User: The target is the bacterial large ribosomal subunit protein uL23: MRGTLVLLRPVITERSMTETGSGRYTFEVIKDATKQEIAAAVAEAFKVDVVDVNTMTVRGKERRLGRRIGRRPDWKKAIVTIAEGQKIERYFVEGV

The starting binder is an 88-residue minibinder: GRLRRFFYKNKDEYMPIIIRELKEAGFEEDYYYAKKLEEEAYKNEEILDKWLDEVLEEYAGEDELDIDRYDFLFDIFDYMIEQYKKAQ

Where do they meet?

Reply: Mostly along target loops. One stretch runs from Arg9 through Ile12 and Thr13 to Glu14 and Arg15. A basic loop spans Lys61 to Arg72, and the tail offers Val93, Glu94 and Val96. The structures and binding effects described here are all calculated, not measured.

User: What does I47L do to the binder?

Reply: Ile47, in helix 3, has no steady contact with the target. The mutation is predicted to be strongly deleterious, and no reliable complex emerges. The contacts don't explain why.

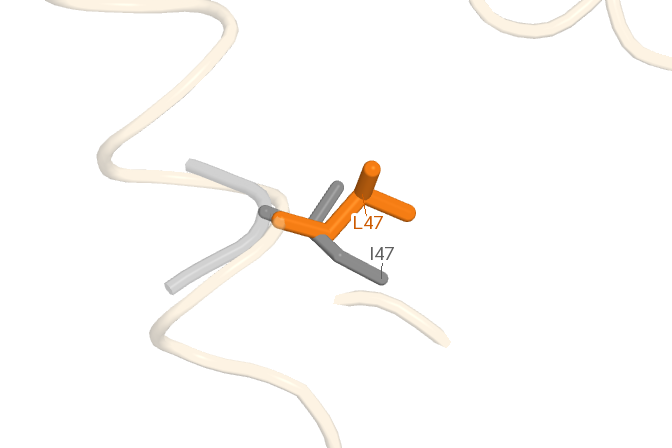
I47L laid onto the parent's pose, with no target residue near enough to draw; close-ups show old side chains in gray, new ones in orange and target residues in blue. Each close-up shows one of several predicted models, with close polar atoms joined by dashes; the description keeps to bonds found in a majority of the models.

User: What about D66I, I67L and R69T together?

Reply: In the binder's loop, Asp66 forms a salt bridge with target Arg15, and Ile67 grazes target Ile12 and Thr13. Arg69, in helix 4, shares a backbone hydrogen bond with target Ile12 and packs against it and Val96. The calculation heavily disfavors this variant and cannot place it confidently. Losing a charge pair and shortening residue 69 could both contribute.

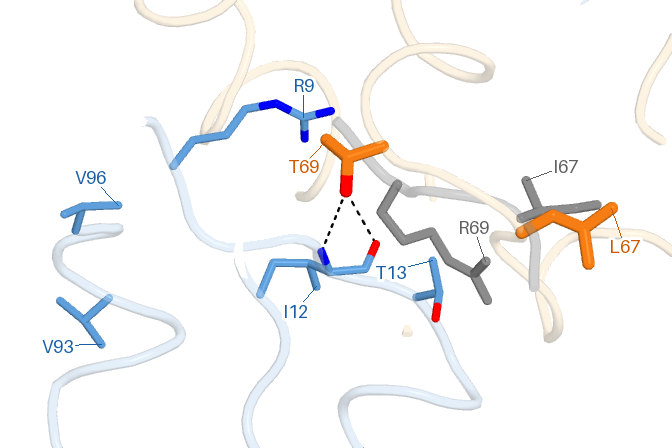
R69T and I67L with target Arg9, Ile12, Thr13, Val93 and Val96.

User: And D30E, L65E and R69Y?

Reply: Binder Asp30, in helix 2, pairs with target Arg67. Binder Leu65, in the loop, hydrogen-bonds through its backbone to target Thr13, Glu14 and Arg15 and rests against the latter two. Arg69 touches target Ile12 and Val96. The combination is predicted to be neutral, so the parent stays.

Glu30 merely packs against target Arg67. Glu65 keeps the backbone bonds and pairs with target Arg15, but sits near the like-charged Glu14. Tyr69 keeps its backbone bond, hydrogen-bonds to target Glu14 and packs against Glu14, Met17 and Val96. Gains and losses may cancel.

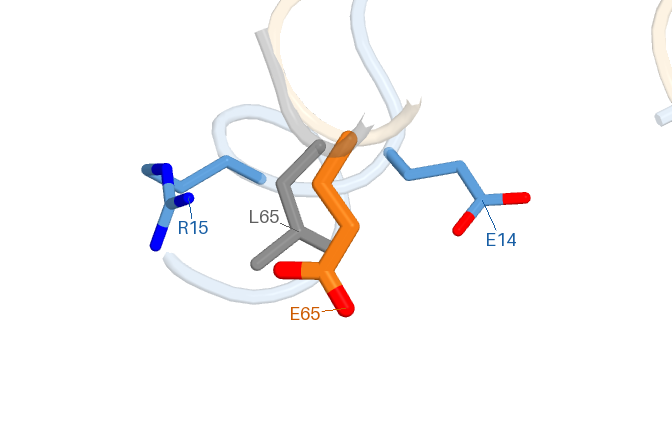
L65E with target Glu14 and Arg15.

User: How does Y70M fare?

Reply: Tyr70, in helix 4, lies against target Ile12. The mutation is predicted to strengthen binding, and this variant becomes the parent. Met70 packs against target Val93 instead, while binder Arg69 stops packing on Ile12. A flexible, nonpolar side chain may fit the target's tail better than a rigid ring.

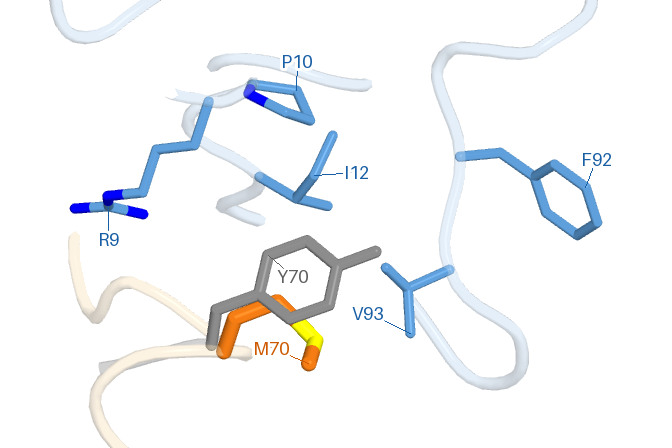
Y70M with target Arg9, Pro10, Ile12, Phe92 and Val93.

User: What happens with K9H, D66Y and F74D?

Reply: Lys9, in helix 1, leans on target Glu94, Asp66 pairs with and packs against target Arg15, and Phe74, in helix 4, brushes target Arg68. The set is predicted to be very harmful and yields no dependable pose. Removing the Asp66 charge or putting a charge in place of a hydrophobic ring might be responsible.

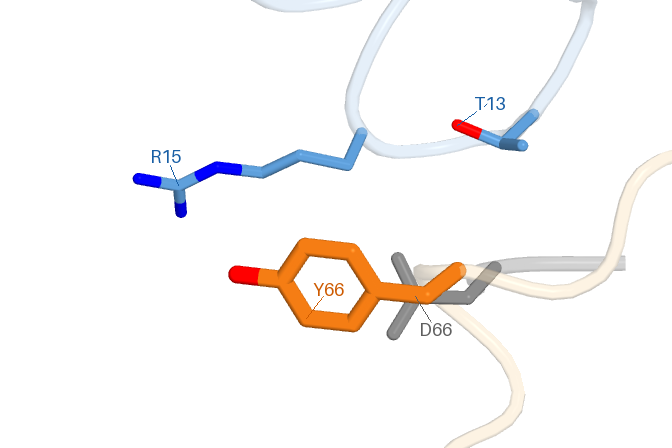
D66Y with target Thr13 and Arg15.

User: And D71V alone?

Reply: In this parent, Asp71 of helix 4 only skims target Arg72. The mutation is predicted to weaken binding sharply, leaving the binder without a settled position. So faint a contact hardly explains that.

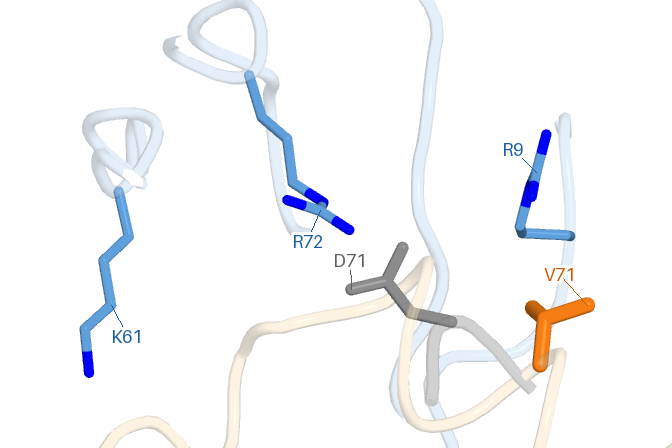
D71V with target Arg9, Lys61 and Arg72.

User: What if D71V comes with R69Y and I76V?

Reply: Asp71 skims target Arg72, and Ile76, in helix 4, has no lasting target contact. Arg69 has its backbone bond to target Ile12, a salt bridge with Glu14 and packing against Val96. This variant is favored by the calculation, and all three mutations carry forward.

Tyr69 keeps the backbone bond, hydrogen-bonds to target Glu14 and spreads across Thr13, Glu14 and Val96. Val71 just grazes target Arg9 and Arg72, Val76 stays clear, and Asp66 stops packing on target Arg15. The broad ring contact is a plausible cause, but it is not isolated. The effect of D71V evidently depends on its company.

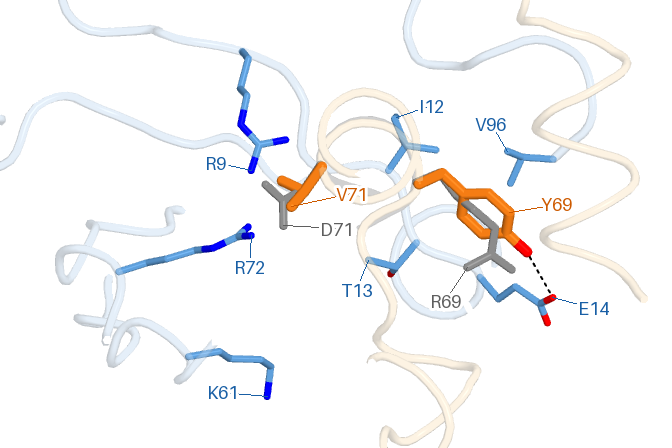
R69Y and D71V with target Arg9, Ile12, Thr13, Glu14, Arg72 and Val96.

User: How about L65D, Y69E and D78E?

Reply: Binder Leu65 holds target Thr13 to Arg15 through its backbone, Tyr69 covers target Thr13, Glu14 and Val96, and Asp78, in helix 4, pairs with target Arg68. The variant is predicted to be strongly deleterious, with no trustworthy complex. Replacing the ring with an acid near target Glu14 is one suspect among the three.

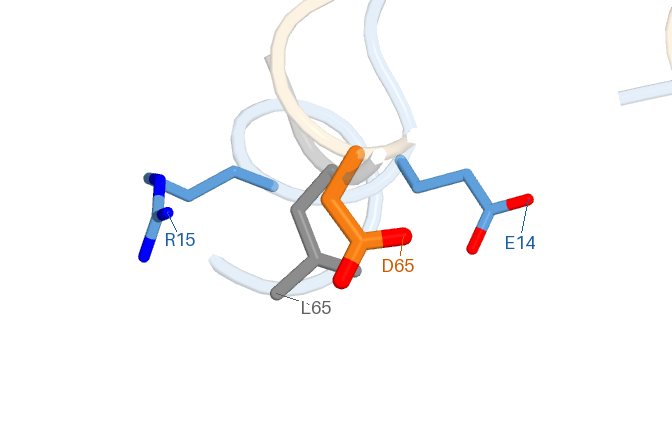
L65D laid onto the parent's pose, with target Glu14 and Arg15.

User: What do F6L, K9E and V71D do?

Reply: Phe6, in helix 1, packs against target Val93, Gly95 and Val96, Lys9 against target Glu94, and Val71 lightly meets target Arg9 and Arg72. Together the mutations are predicted to weaken binding greatly.

Asp71 gains a salt bridge with target Arg72, but Leu6 and Glu9 lose their hold, as does binder Asn10 on the backbone of target Glu94. Tyr69 shifts from target Glu14 toward Ile12. A smaller side chain at 6 and an acid facing Glu94 probably release the target's tail.

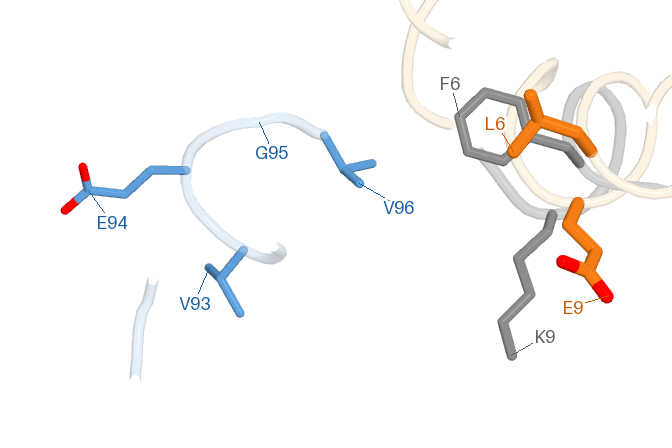
F6L and K9E with target Val93, Glu94, Gly95 and Val96.

User: And K9P, I67V and D68K?

Reply: Lys9 rests on target Glu94, Ile67 grazes target Ile12 and Thr13, and Asp68, in the loop, forms a salt bridge with target Arg9. The calculation strongly disfavors them and finds no convincing pose. Proline may disrupt helix 1, and Lys68 would face a like charge.

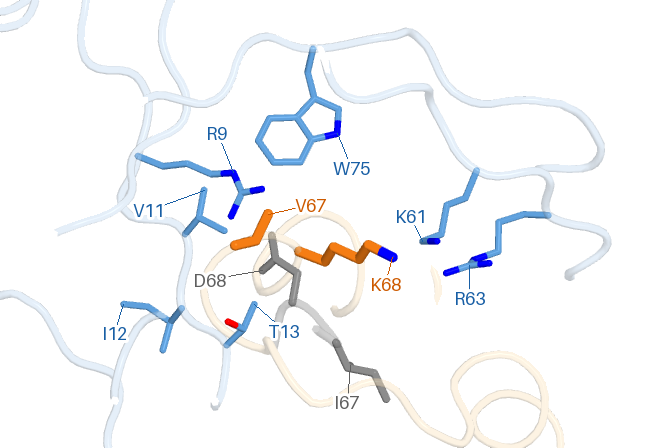
D68K and I67V laid onto the parent's pose, with target Arg9, Val11, Ile12 and Thr13.

User: What about D68V by itself?

Reply: Asp68 pairs with target Arg9. This mutation is predicted to be very harmful. Val68 packs against target Thr13 instead. Binder Glu21 picks up target Arg68 and Asp66 packs on target Arg15, but binder Phe6, Lys9 and Asn10 lose contacts with target Val93 and Glu94. The salt bridge to Arg9 seems to steady the wider interface.

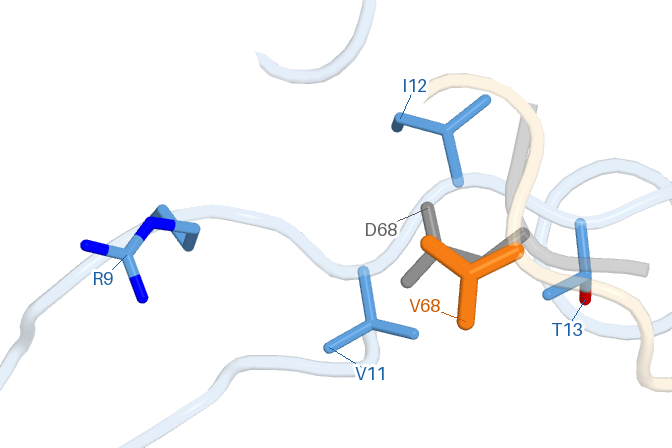
D68V with target Arg9, Val11, Ile12 and Thr13.

User: How do E64Q, D68E and D78E compare?

Reply: Glu64, in the loop, brushes target Glu14, while Asp68 and Asp78 pair with target Arg9 and Arg68, respectively. A large weakening of binding is predicted, and no firm pose results. Both acids keep their charge, so side-chain length may matter, though E64Q could also contribute.

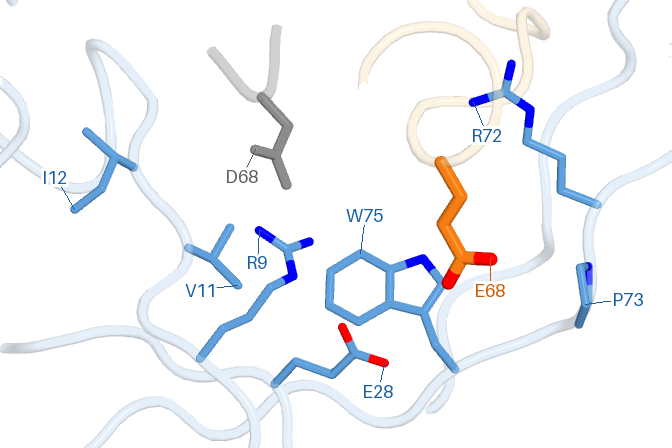
D68E laid onto the parent's pose, with target Arg9, Val11, Ile12 and Arg72.

User: And D30E alone?

Reply: Asp30 forms a salt bridge with target Arg67. The mutation is predicted to be neutral and is not kept. Glu30 makes no steady target contact, suggesting that this bridge is dispensable.

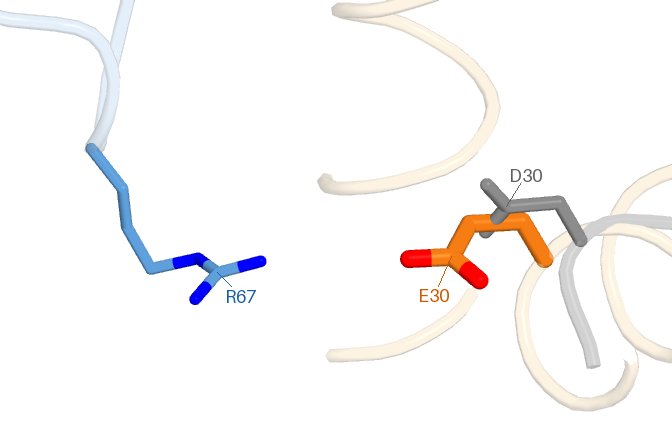
D30E with target Arg67.

User: What happens with E62S, D63S and D68E?

Reply: In the binder's loop, Glu62 packs against target Lys61 and pairs with Arg63, Asp63 pairs with target Arg15, and Asp68 with target Arg9. The variant is heavily disfavored by the calculation, with no reliable placement. Removing acids that face basic residues is a likely cost, and lengthening residue 68 may add to it.

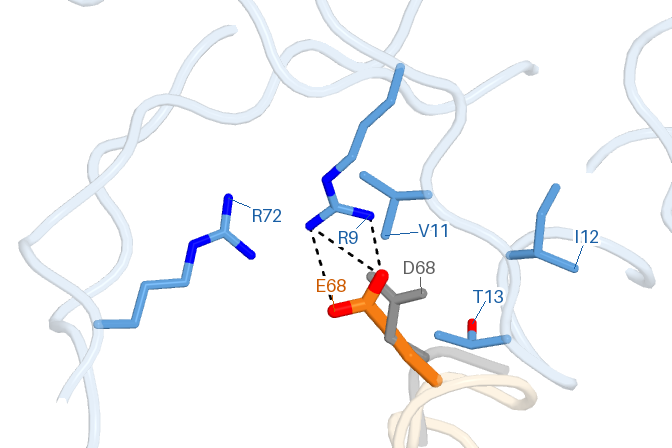
D68E with target Arg9, Val11, Ile12, Thr13 and Arg72.

User: What about E21L, W51Y and L65D?

Reply: Glu21, in helix 1, and Trp51, in helix 3, have no steady target contacts. Binder Leu65 makes backbone bonds to target Thr13, Glu14 and Arg15 and packs against the latter two. The combination is predicted to be beneficial and becomes the parent.

Leu21 and Tyr51 stay off the target. Asp65 keeps the backbone bonds and the packing on target Glu14, but no longer packs on Arg15. Tyr69 adds target Ile12, and binder Asp75 trades target Arg63 for Arg68 and Leu65. The binder may seat itself better, though no single mutation can be credited. L65D is therefore unlikely to explain the earlier loss alongside Y69E and D78E on its own.

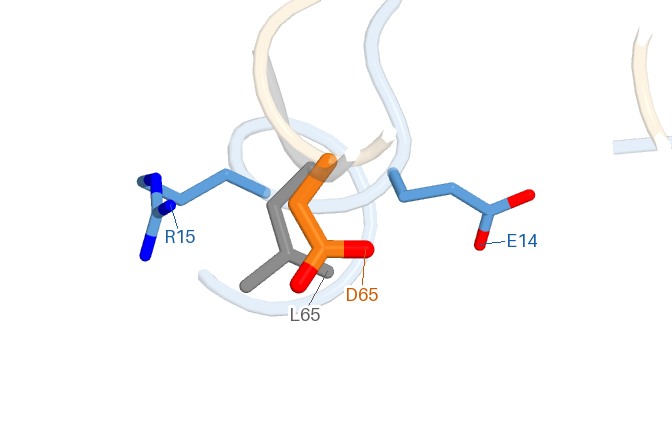
L65D with target Glu14 and Arg15.

User: How does Y69K fare?

Reply: Tyr69 packs against target Ile12, Thr13, Glu14 and Val96, with hydrogen bonds to the Ile12 backbone and to Glu14. The calculation strongly disfavors the mutation.

Lys69 keeps the backbone bond and forms a salt bridge with target Glu14, but packs only there. Binder Phe6 slides from target Val93 and Val96 to Phe92, and Asn10 loses its bond to target Glu94. Broad packing appears to be worth more here than a charge pair.

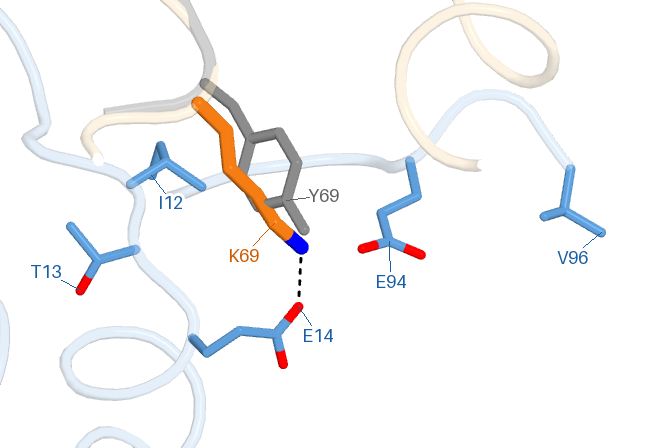
Y69K with target Ile12, Thr13, Glu14, Glu94 and Val96.

User: And R2V, D30N and I67V?

Reply: Arg2, in helix 1, packs against target Glu14, Asp30 pairs with target Arg67, and Ile67 grazes target Ile12 and Thr13. The set is predicted to be highly deleterious.

Val2, Asn30 and Val67 make only glancing contact with those same partners. Binder Phe6, Asn10 and Tyr69 lose target Val93, Glu94 and Val96, respectively. Since the Asp30 bridge seemed dispensable, shortening residue 2 or 67 is the likelier cause.

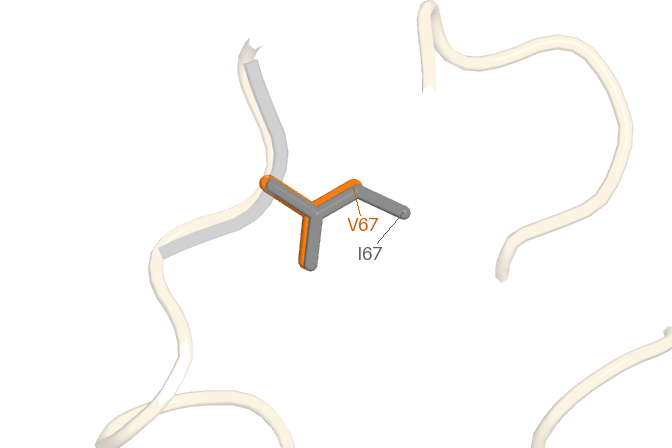
I67V, with no target residue near enough to draw.

User: Which design is best overall?

Reply: The one carrying E21L, W51Y, L65D, R69Y, Y70M, D71V and I76V. It is predicted to bind far more strongly than the start, with a confidently modelled interface.

Its sequence is: GRLRRFFYKNKDEYMPIIIRLLKEAGFEEDYYYAKKLEEEAYKNEEILDKYLDEVLEEYAGEDEDDIDYMVFLFDVFDYMIEQYKKAQ

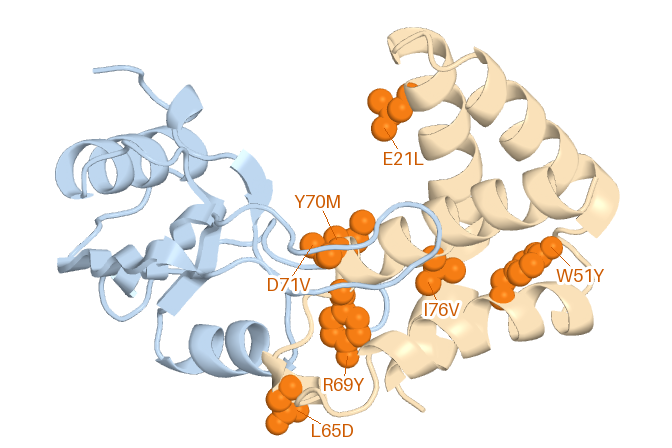
The whole final complex, with the target in pale blue, the binder in pale orange and side chains that differ from the start as orange spheres.

User: So what does this target want from a binder?

Reply: The predictions favor a loop that grips target Ile12 to Arg15 through the backbones of binder residues 65 and 69. Position 65 can take leucine or an acid, depending on context. Position 69 does best with tyrosine spanning target Ile12, Thr13, Glu14 and Val96. Against the target's tail, the predictions favor Met70 and Phe6, with Lys9 and Asn10 beside target Glu94.

They also favor acids facing the target's arginines, most clearly Asp68 opposite Arg9. In the best design, binder Asp63 and Asp66 meet target Arg15, and binder Glu62, Asp75 and Asp78 meet the basic loop, though none of these is tested alone. The Asp30 bridge looks optional.

The calculations argue against replacing Asp68, trading Tyr69 for lysine, or combining mutations that strip the loop's acids or loosen helix 1 from the target's tail. Even residues with little or no target contact, such as those at 47 and 71, need care, because their predicted effects can be large.